# An antibody Fv against a DUF1330 protein

The starting design was a 226-residue antibody Fv that had no well-defined seat on its target, a DUF1330 domain-containing protein from Betaproteobacteria. Every structure and binding effect described here was computed, not measured.

Target: MPAYIVVDTVIKNEAEMEQYKLRAKPLVEKFGGQYLARGGQLVVKEHKLWSPTRIVLLRFDSVKQAEDFYESVEYQELLPVSRKAADRTFLIVEGIE

Starting design: VH: QVQLQQPGSELVRPGASVKLSCKASGYDLQFFFRHWVKQRPGQGLEWIGNILPEFDFINYNEKFKRKATLTVDTSSNTAYMELSSLTSEDSAVYFCTVLRRGYWGQGTSVTVSS VL: DVVMTQTPLSLPVSLGDQASISCRSSQSYEESDYIIFYHWYLQKPGQSPKLLIYKETDLQSGVPDRFSGSGSGTDFTLKISRVEAEDLGVYFCSQSIDLIFTFGGGTKLEIK

Modelled complex:
Amino acid sequence: MPAYIVVDTVIKNEAEMEQYKLRAKPLVEKFGGQYLARGGQLVVKEHKLWSPTRIVLLRFDSVKQAEDFYESVEYQELLPVSRKAADRTFLIVEGIE
Amino acid sequence: QVQLQQPGSELVRPGASVKLSCKASGYDLQFFFRHWVKQRPGQGLEWIGNILPEFDFINYNEKFKRKATLTVDTSSNTAYMELSSLTSEDSAVYFCTVLRRGYWGQGTSVTVSS
Amino acid sequence: DVVMTQTPLSLPVSLGDQASISCRSSQSYEESDYIIFYHWYLQKPGQSPKLLIYKETDLQSGVPDRFSGSGSGTDFTLKISRVEAEDLGVYFCSQSIDLIFTFGGGTKLEIK
């Protein structure tokens, strides 16, 4: 069963966010992840549960692969950079196909 | 193989400063946090802080914020920790380490002696 | 500030015994915006600490399978199914949040 990472991001510092993005992409790919959306046009129809602003969507082959990526030494060491650059909600959801 | 090389010992006088070195080899540690850990004789481990040169991230345990200063020379792949205003309570072994990757130096024994 | 409490402080054993070391954190996962990781280190006399278990259960390369880690929430346990002479030393648990580390006080595993 594939898995999807959904990230909603409020950017606080554009220059630091760009540095994070440069480091994050190779790690996503190293762990078998694929970007499906990366801050493209977002059309919000309803927002009672939360008001997203910038969505990143990643596909992995499994929840375990997505968890291995997030919990890896490499990604965890990159997280302080992300947190200085932005505020995030980060979710992993099992997909159908 | 990754190695973190530290000098074996330093003998210093009270009130002075000492700068401890930690040279990495076998792996480019420019992109990974280097941590420092203090251990007094017969005591446990105390985390002092860490540094990541690429993004100028430096974090200190509040207890050591006025005692320790962390720097890195990326050209020589060497991390440094300077300890200031030394007292007998600073006599300890100081390890450099990449904690979550399991690489540890052998530690530098600092003795503060009047 | 996070406090890591290890019990027991000293654990005398005979070779071949099963050993169990406990670690408790003063901070719960529900009170943190960040994921909390727990690790175990072994320090033999005159040596640097060595990472034994990372992320609660994952054995470092070269660590024998007689070692196991378990736990959830704030309570974590290291077990050795059959103690050998090479296992003697001081065991430290640690917590990490966003690369800020706190160590437990240590448990000395020693011969009766």
């Amino acid at each position: 069963m594939p898995a999807y990472i959904v990230v909603d991001t409020v950017i606080k510092n554009e220059a630091e966010m760009e540095q994070y993005k440069l480091r994050a992409k190779p790690l996503v790919e190293k762990f078998g992840g694929q970007y499906l959306a990366r801050g493209g046009q977002l059309v919000v129809k309803e927002h009672k549960l939360w008001s997203p602003t910038r969505i990143v969507l990643l596909r992995f082959d499994s929840v375990k692969q997505a968890e291995d990526f997030y919990e890896s030494v490499e990604y965890q060491e990159l997280l302080p950079v992300s947190r200085k650059a932005a505020d995030r909600t980060f979710l992993i959801v099992e997909g159908i196909e | 193989q990754v190695q973190l090389q530290q000098p074996g010992s330093e003998l210093v006088r009270p009130g002075a400063s000492v700068k401890l070195s930690c040279k990495a080899s076998g792996y480019d540690l420019q992109f990974f946090f280097r941590h420092w850990v203090k251990q007094r004789p017969g005591q446990g481990l105390e985390w002092i802080g860490n540094i990541l040169p690429e993004f100028d991230f430096i974090n200190y345990n509040e207890k050591f914020k006025r005692k320790a200063t962390l720097t890195v020379d990326t050209s020589s792949n060497t991390a440094y920790m300077e300890l200031s205003s030394l007292t007998s309570e600073d006599s300890a072994v100081y390890f450099c380490t990449v904690l979550r990757r399991g690489y540890w130096g052998q530690g530098t024994s600092v003795t503060v002696s009047s | 500030d996070v406090v890591m409490t290890q019990t027991p402080l000293s654990l005398p054993v005979s070779l071949g015994d099963q050993a169990s070391i406990s670690c408790r954190s003063s901070q719960s996962y529900e009170e943190s915006d960040y994921i909390i990781f727990y690790h175990w280190y072994l320090q033999k006399p005159g040596q640097s600490p060595k990472l034994l278990i990372y992320k609660e259960t994952d054995l470092q390369s070269g660590v024998p399978d007689r070692f196991s880690g378990s736990g959830s929430g704030t309570d974590f346990t290291l077990k050795i199914s059959r103690v050998e002479a090479e296992d003697l030393g001081v065991y430290f648990c640690s917590q990490s949040i966003d690369l800020i580390f706190t160590f437990g006080g240590g448990t000395k595993l020693e011969i009766k």

Numbering runs sequentially along each chain. Binder residues carry VH or VL, and unprefixed residues belong to the target.

## The CDR-H2 loop

VH F55L and VH F57S on the binder: predicted binding went down against the start, and both were dropped. They removed two aromatic rings from CDR-H2, but neither design docked reliably, so contacts could not explain the loss.

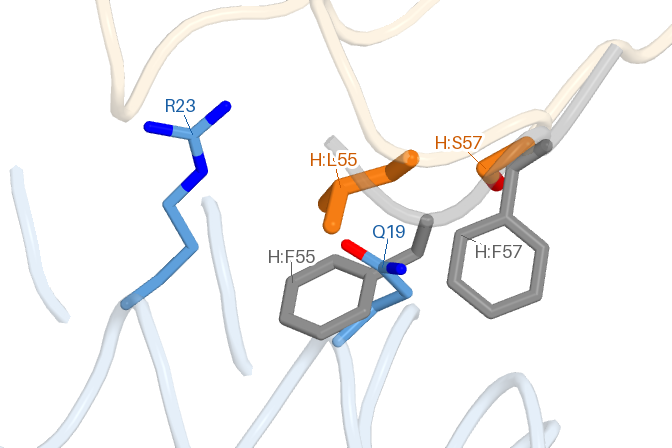
VH F55L and VH F57S near Q19 and R23, with the old binder overlaid on the new pose (old side chains gray, new orange, target residues blue). Here and below, any dashes link polar atoms that lie close in one sampled model; the text follows the consensus of the predictions, so the two can differ.

As a result of VH F57M and VL I97V, a great deal of predicted affinity was gained. The Fv now had a defined pose, with VH M57 against P80, V81 and K84, while VL V97 made no lasting contact. A flexible, nonpolar methionine plausibly suited that helical surface, although neither mutation was tested alone. This became the best design so far.

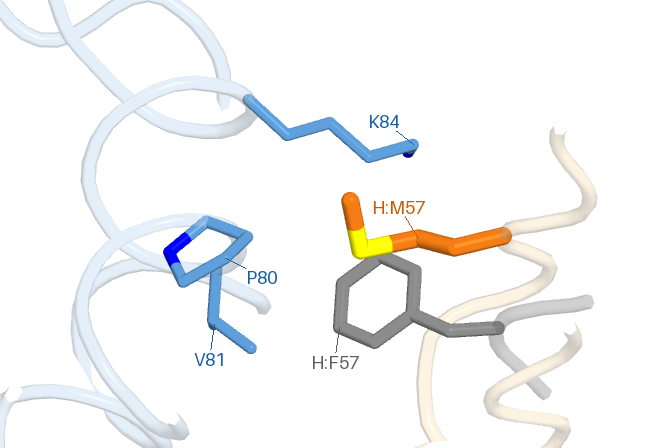
VH F57M beside target P80, V81 and K84.

## The CDR1 aromatics and CDR-L3

For predicted binding, VH F32W with VL D98K was detrimental. VH F32 had rested on E77 and VL D98 had formed a salt bridge with R83, but neither replacement held a contact. Lysine probably met repulsion from the arginine. The pose also shifted, taking VH F33 off E77 and P80 and bringing VH R100 onto V73 and E74.

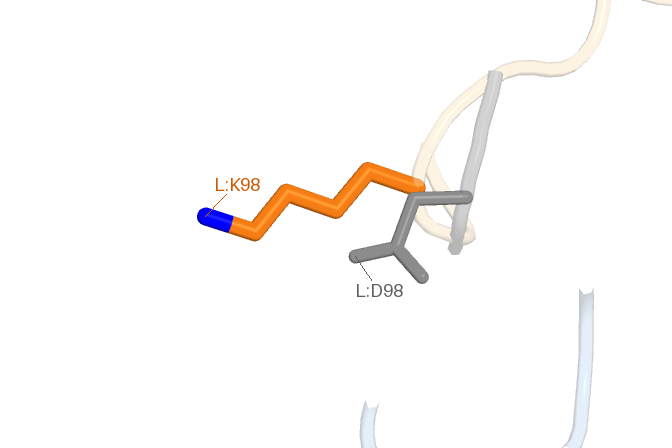
VL D98K, with the old binder overlaid on the new pose.

When VL F37L and VL D98G were applied, predicted binding fell sharply and the pose became uncertain. The VL F37 ring had covered E71 and Q76, and glycine could not replace the bridge to R83. The light chain had probably lost two footholds at once.

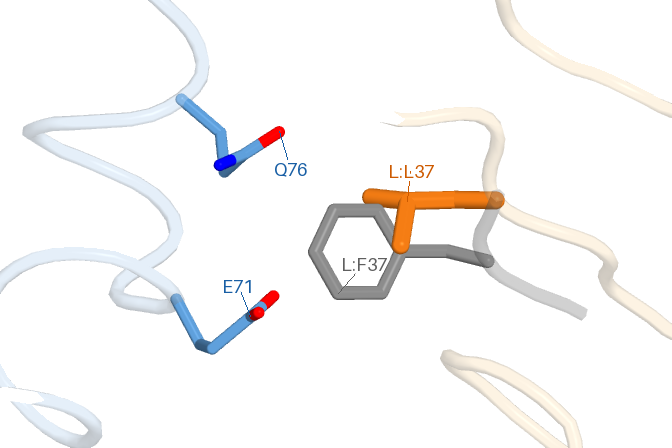
VL F37L beside target E71 and Q76.

The next design combined VH F31Y and VH F32D. Modelled binding was greatly diminished, again without a reliable pose. The two phenylalanines had lain against R23 and E77, respectively. An aspartate facing acidic E77 was a likely problem, though the tyrosine may have contributed.

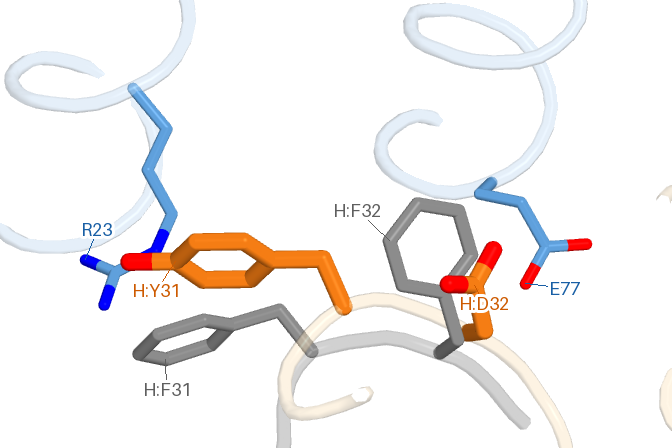
VH F31Y and VH F32D near target R23 and E77, overlaid on the earlier pose.

## Around the target's P80 and R83

VH M57I with VL D98E: predicted binding was down against the best design so far. Isoleucine still touched P80, V81 and K84, and glutamate still bridged to R83, so the contacts did not explain the drop. Branching in one side chain or extra length in the other may have spoiled the fit.

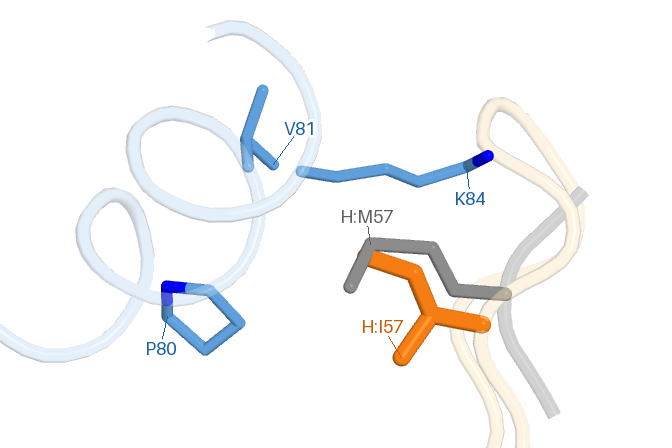
VH M57I beside target P80, V81 and K84.

Through VL Y34F and VL Y54F, predicted affinity was lost. The rings stayed on R83 and V73, respectively, but without its hydroxyl the framework residue VL F54 could not hydrogen-bond to the E71 backbone. VH R100 also lost its salt bridge to E77, which may have mattered more.

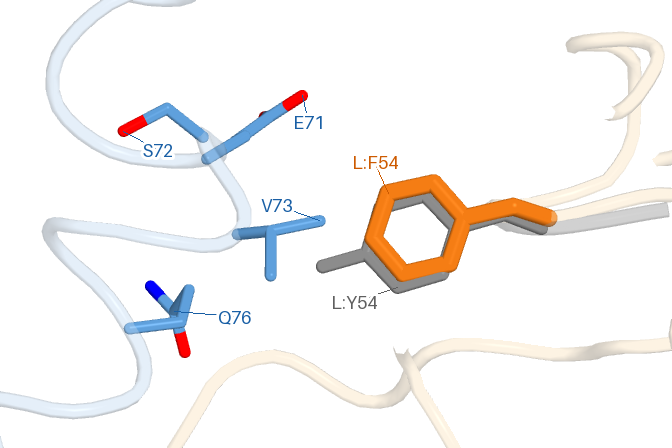
VL Y54F among target E71, S72, V73 and Q76.

As far as computed binding went, VH E54G with VL L99A was beneficial. VH position 54 had no stable contact before or after, and VL A99 sat on P80 as the leucine had. Elsewhere, VH R101 gained a salt bridge to E74 and VL D98 reached P80, although the VL Y54 hydrogen bond disappeared and VH F55 left E16. Smaller side chains may have let the loops settle better. Both mutations were carried forward.

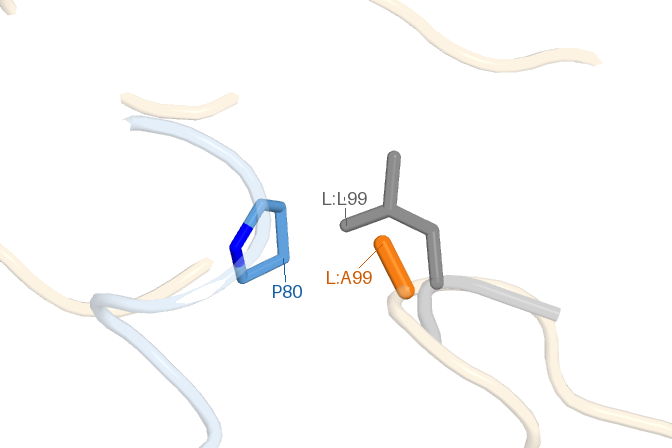
VL L99A beside target P80.

With VH L52A and VL D33G applied, predicted binding went down. VH L52 had only grazed E77 and V81, and alanine lost even that, while VL position 33 had no steady partner in either form. Such small contact changes explained little, and the cost may have lain in loop shape.

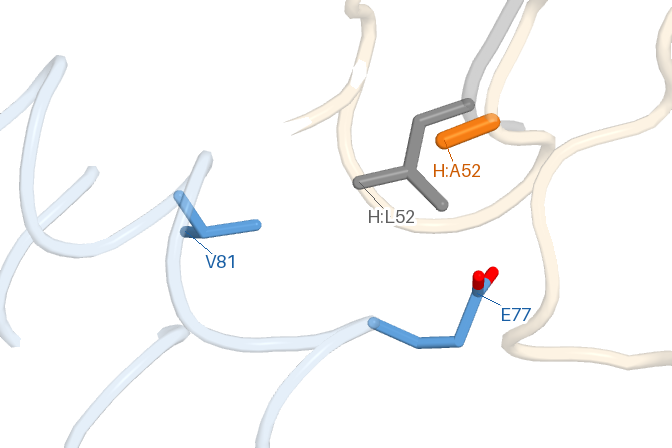
VH L52A near target E77 and V81.

## The CDR3 loops and their neighbours

Here the mutations were VH R100P and VL F37P, and predicted binding was much diminished. VH R100 had lain along Q76 and E77, forming a salt bridge with the latter, and VL F37 had covered E71 and Q76. Neither proline engaged the target, and either could have distorted its loop. The bridge from VH R101 to E74 went too.

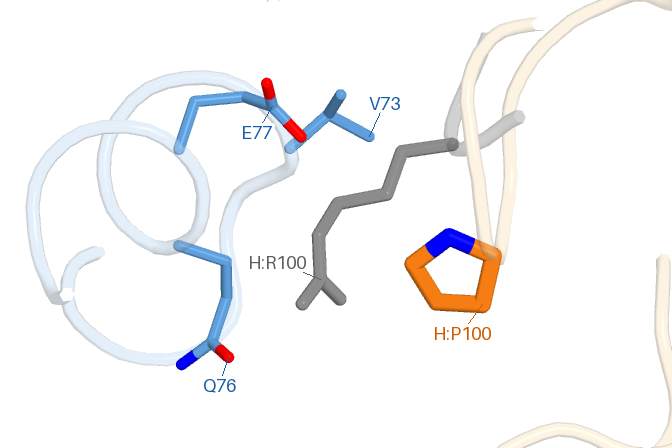
VH R100P near target V73, Q76 and E77.

VH L52A paired with VL D98E: computed binding was far down. Alanine again gave up the glancing contacts with E77 and V81, and glutamate kept the R83 bridge but lost P80. Each mutation had now appeared in two weaker designs, though never alone.

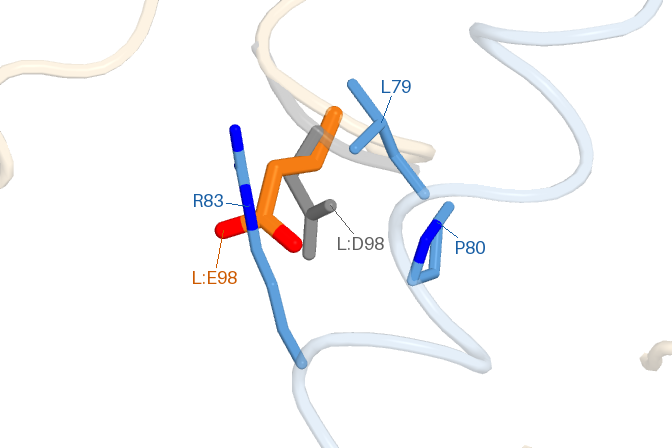
VL D98E near target L79, P80 and R83.

As a result of VH F31D and VH R101K, predicted affinity was gained. VH D31 replaced ring packing on R23 with a salt bridge, a natural match for an arginine. VH K101 stayed on V73 but gave up the E74 bridge, and VH F33 added packing on E77. The new charge pair was a plausible source of the gain, though it was not isolated. Both mutations entered the best design so far.

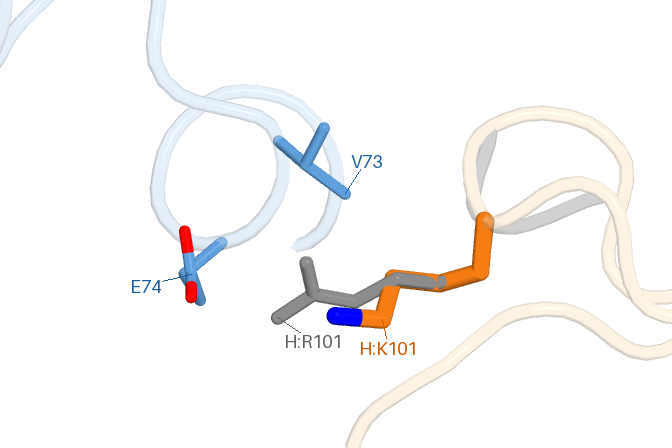
VH R101K beside target V73 and E74.

## CDR-L1 and the charged contacts

For modelled binding, VH D56N with VL I35V was roughly neutral. VH N56 lost a backbone hydrogen bond to K84, while VL V35 settled on Y70, where isoleucine had only brushed Y70, E71 and Q76. VL D98 also gained packing on R83. The changes may have cancelled, and neither mutation was kept.

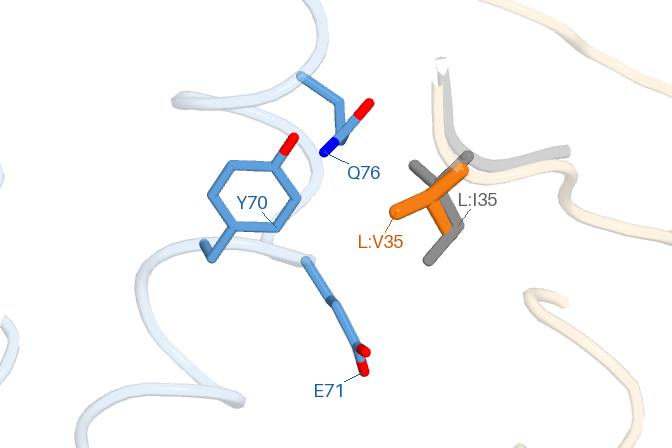
VL I35V near target Y70, E71 and Q76.

When VH D31Y and VL F37T were introduced, predicted binding dropped steeply. Tyrosine touched R23 but could not pair with its charge, and the small threonine left E71 and Q76 uncovered. A new bridge from VH K101 to E74 evidently did not compensate.

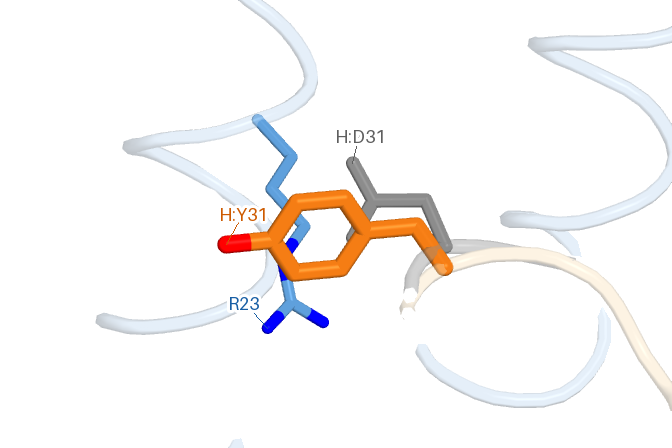
VH D31Y beside target R23.

Another design carried VH R100L and VL D98S, and predicted binding was diminished. Leucine kept V73 but lost Q76 and the E77 salt bridge. Serine offered R83 only a hydrogen bond, and VL A99 slipped off P80. Giving up two charge pairs was the likely cost.

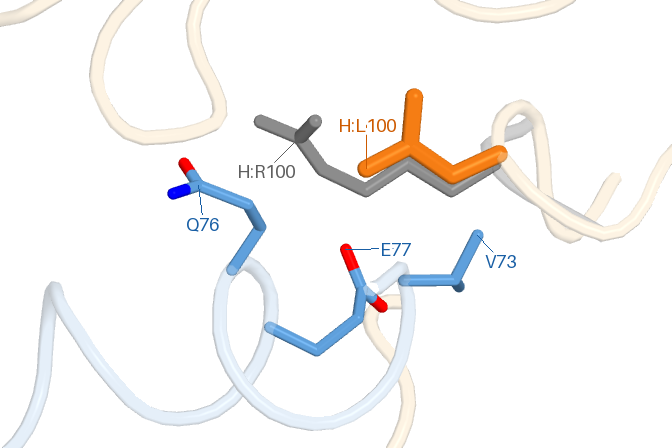
VH R100L near target V73, Q76 and E77.

## The whole interface

The best design overall carried VH F31D, VH E54G, VH F57M, VH R101K, VL I97V and VL L99A. It was predicted to bind far better than the start, with a confidently modelled interface.

Final design: VH: QVQLQQPGSELVRPGASVKLSCKASGYDLQDFFRHWVKQRPGQGLEWIGNILPGFDMINYNEKFKRKATLTVDTSSNTAYMELSSLTSEDSAVYFCTVLRKGYWGQGTSVTVSS VL: DVVMTQTPLSLPVSLGDQASISCRSSQSYEESDYIIFYHWYLQKPGQSPKLLIYKETDLQSGVPDRFSGSGSGTDFTLKISRVEAEDLGVYFCSQSVDAIFTFGGGTKLEIK

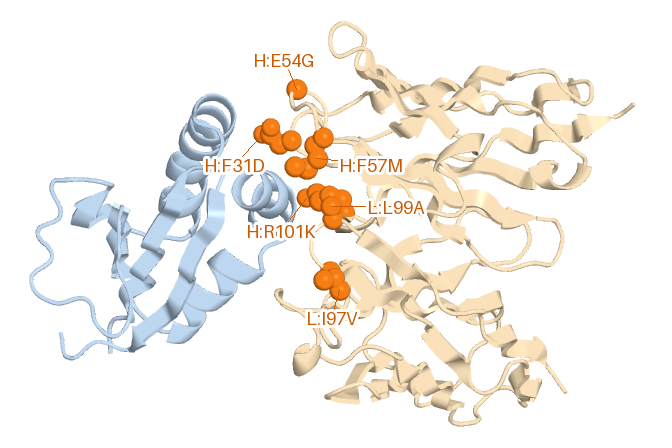
The final complex, with the target pale blue, the binder pale orange and side chains that differ from the start as orange spheres.

On this largely helical site, the predictions favored complementary charges: aspartate at VH 31 for R23, arginine at VH 100 for E77, and aspartate at VL 98 for R83. VL K55, never varied, added a bridge to E71. Among those charges they favored aromatic packing, with VH F32 and VH F33 on E77, VH F55 on Q19, R23 and V81, VL F37 on E71 and Q76, and VL Y34 and VL Y54 on R83 and V73. Around P80, the preferred design used a flexible methionine at VH 57 and a small alanine at VL 99.

Because mutations came in pairs, these preferences remained inferences. The predictions argued most consistently against replacing VL F37 or VL D98, even with glutamate for the latter. They also disfavored designs that replaced VH F32 or VH R100, trimmed VH L52, or stripped the hydroxyls from VL Y34 and VL Y54 together.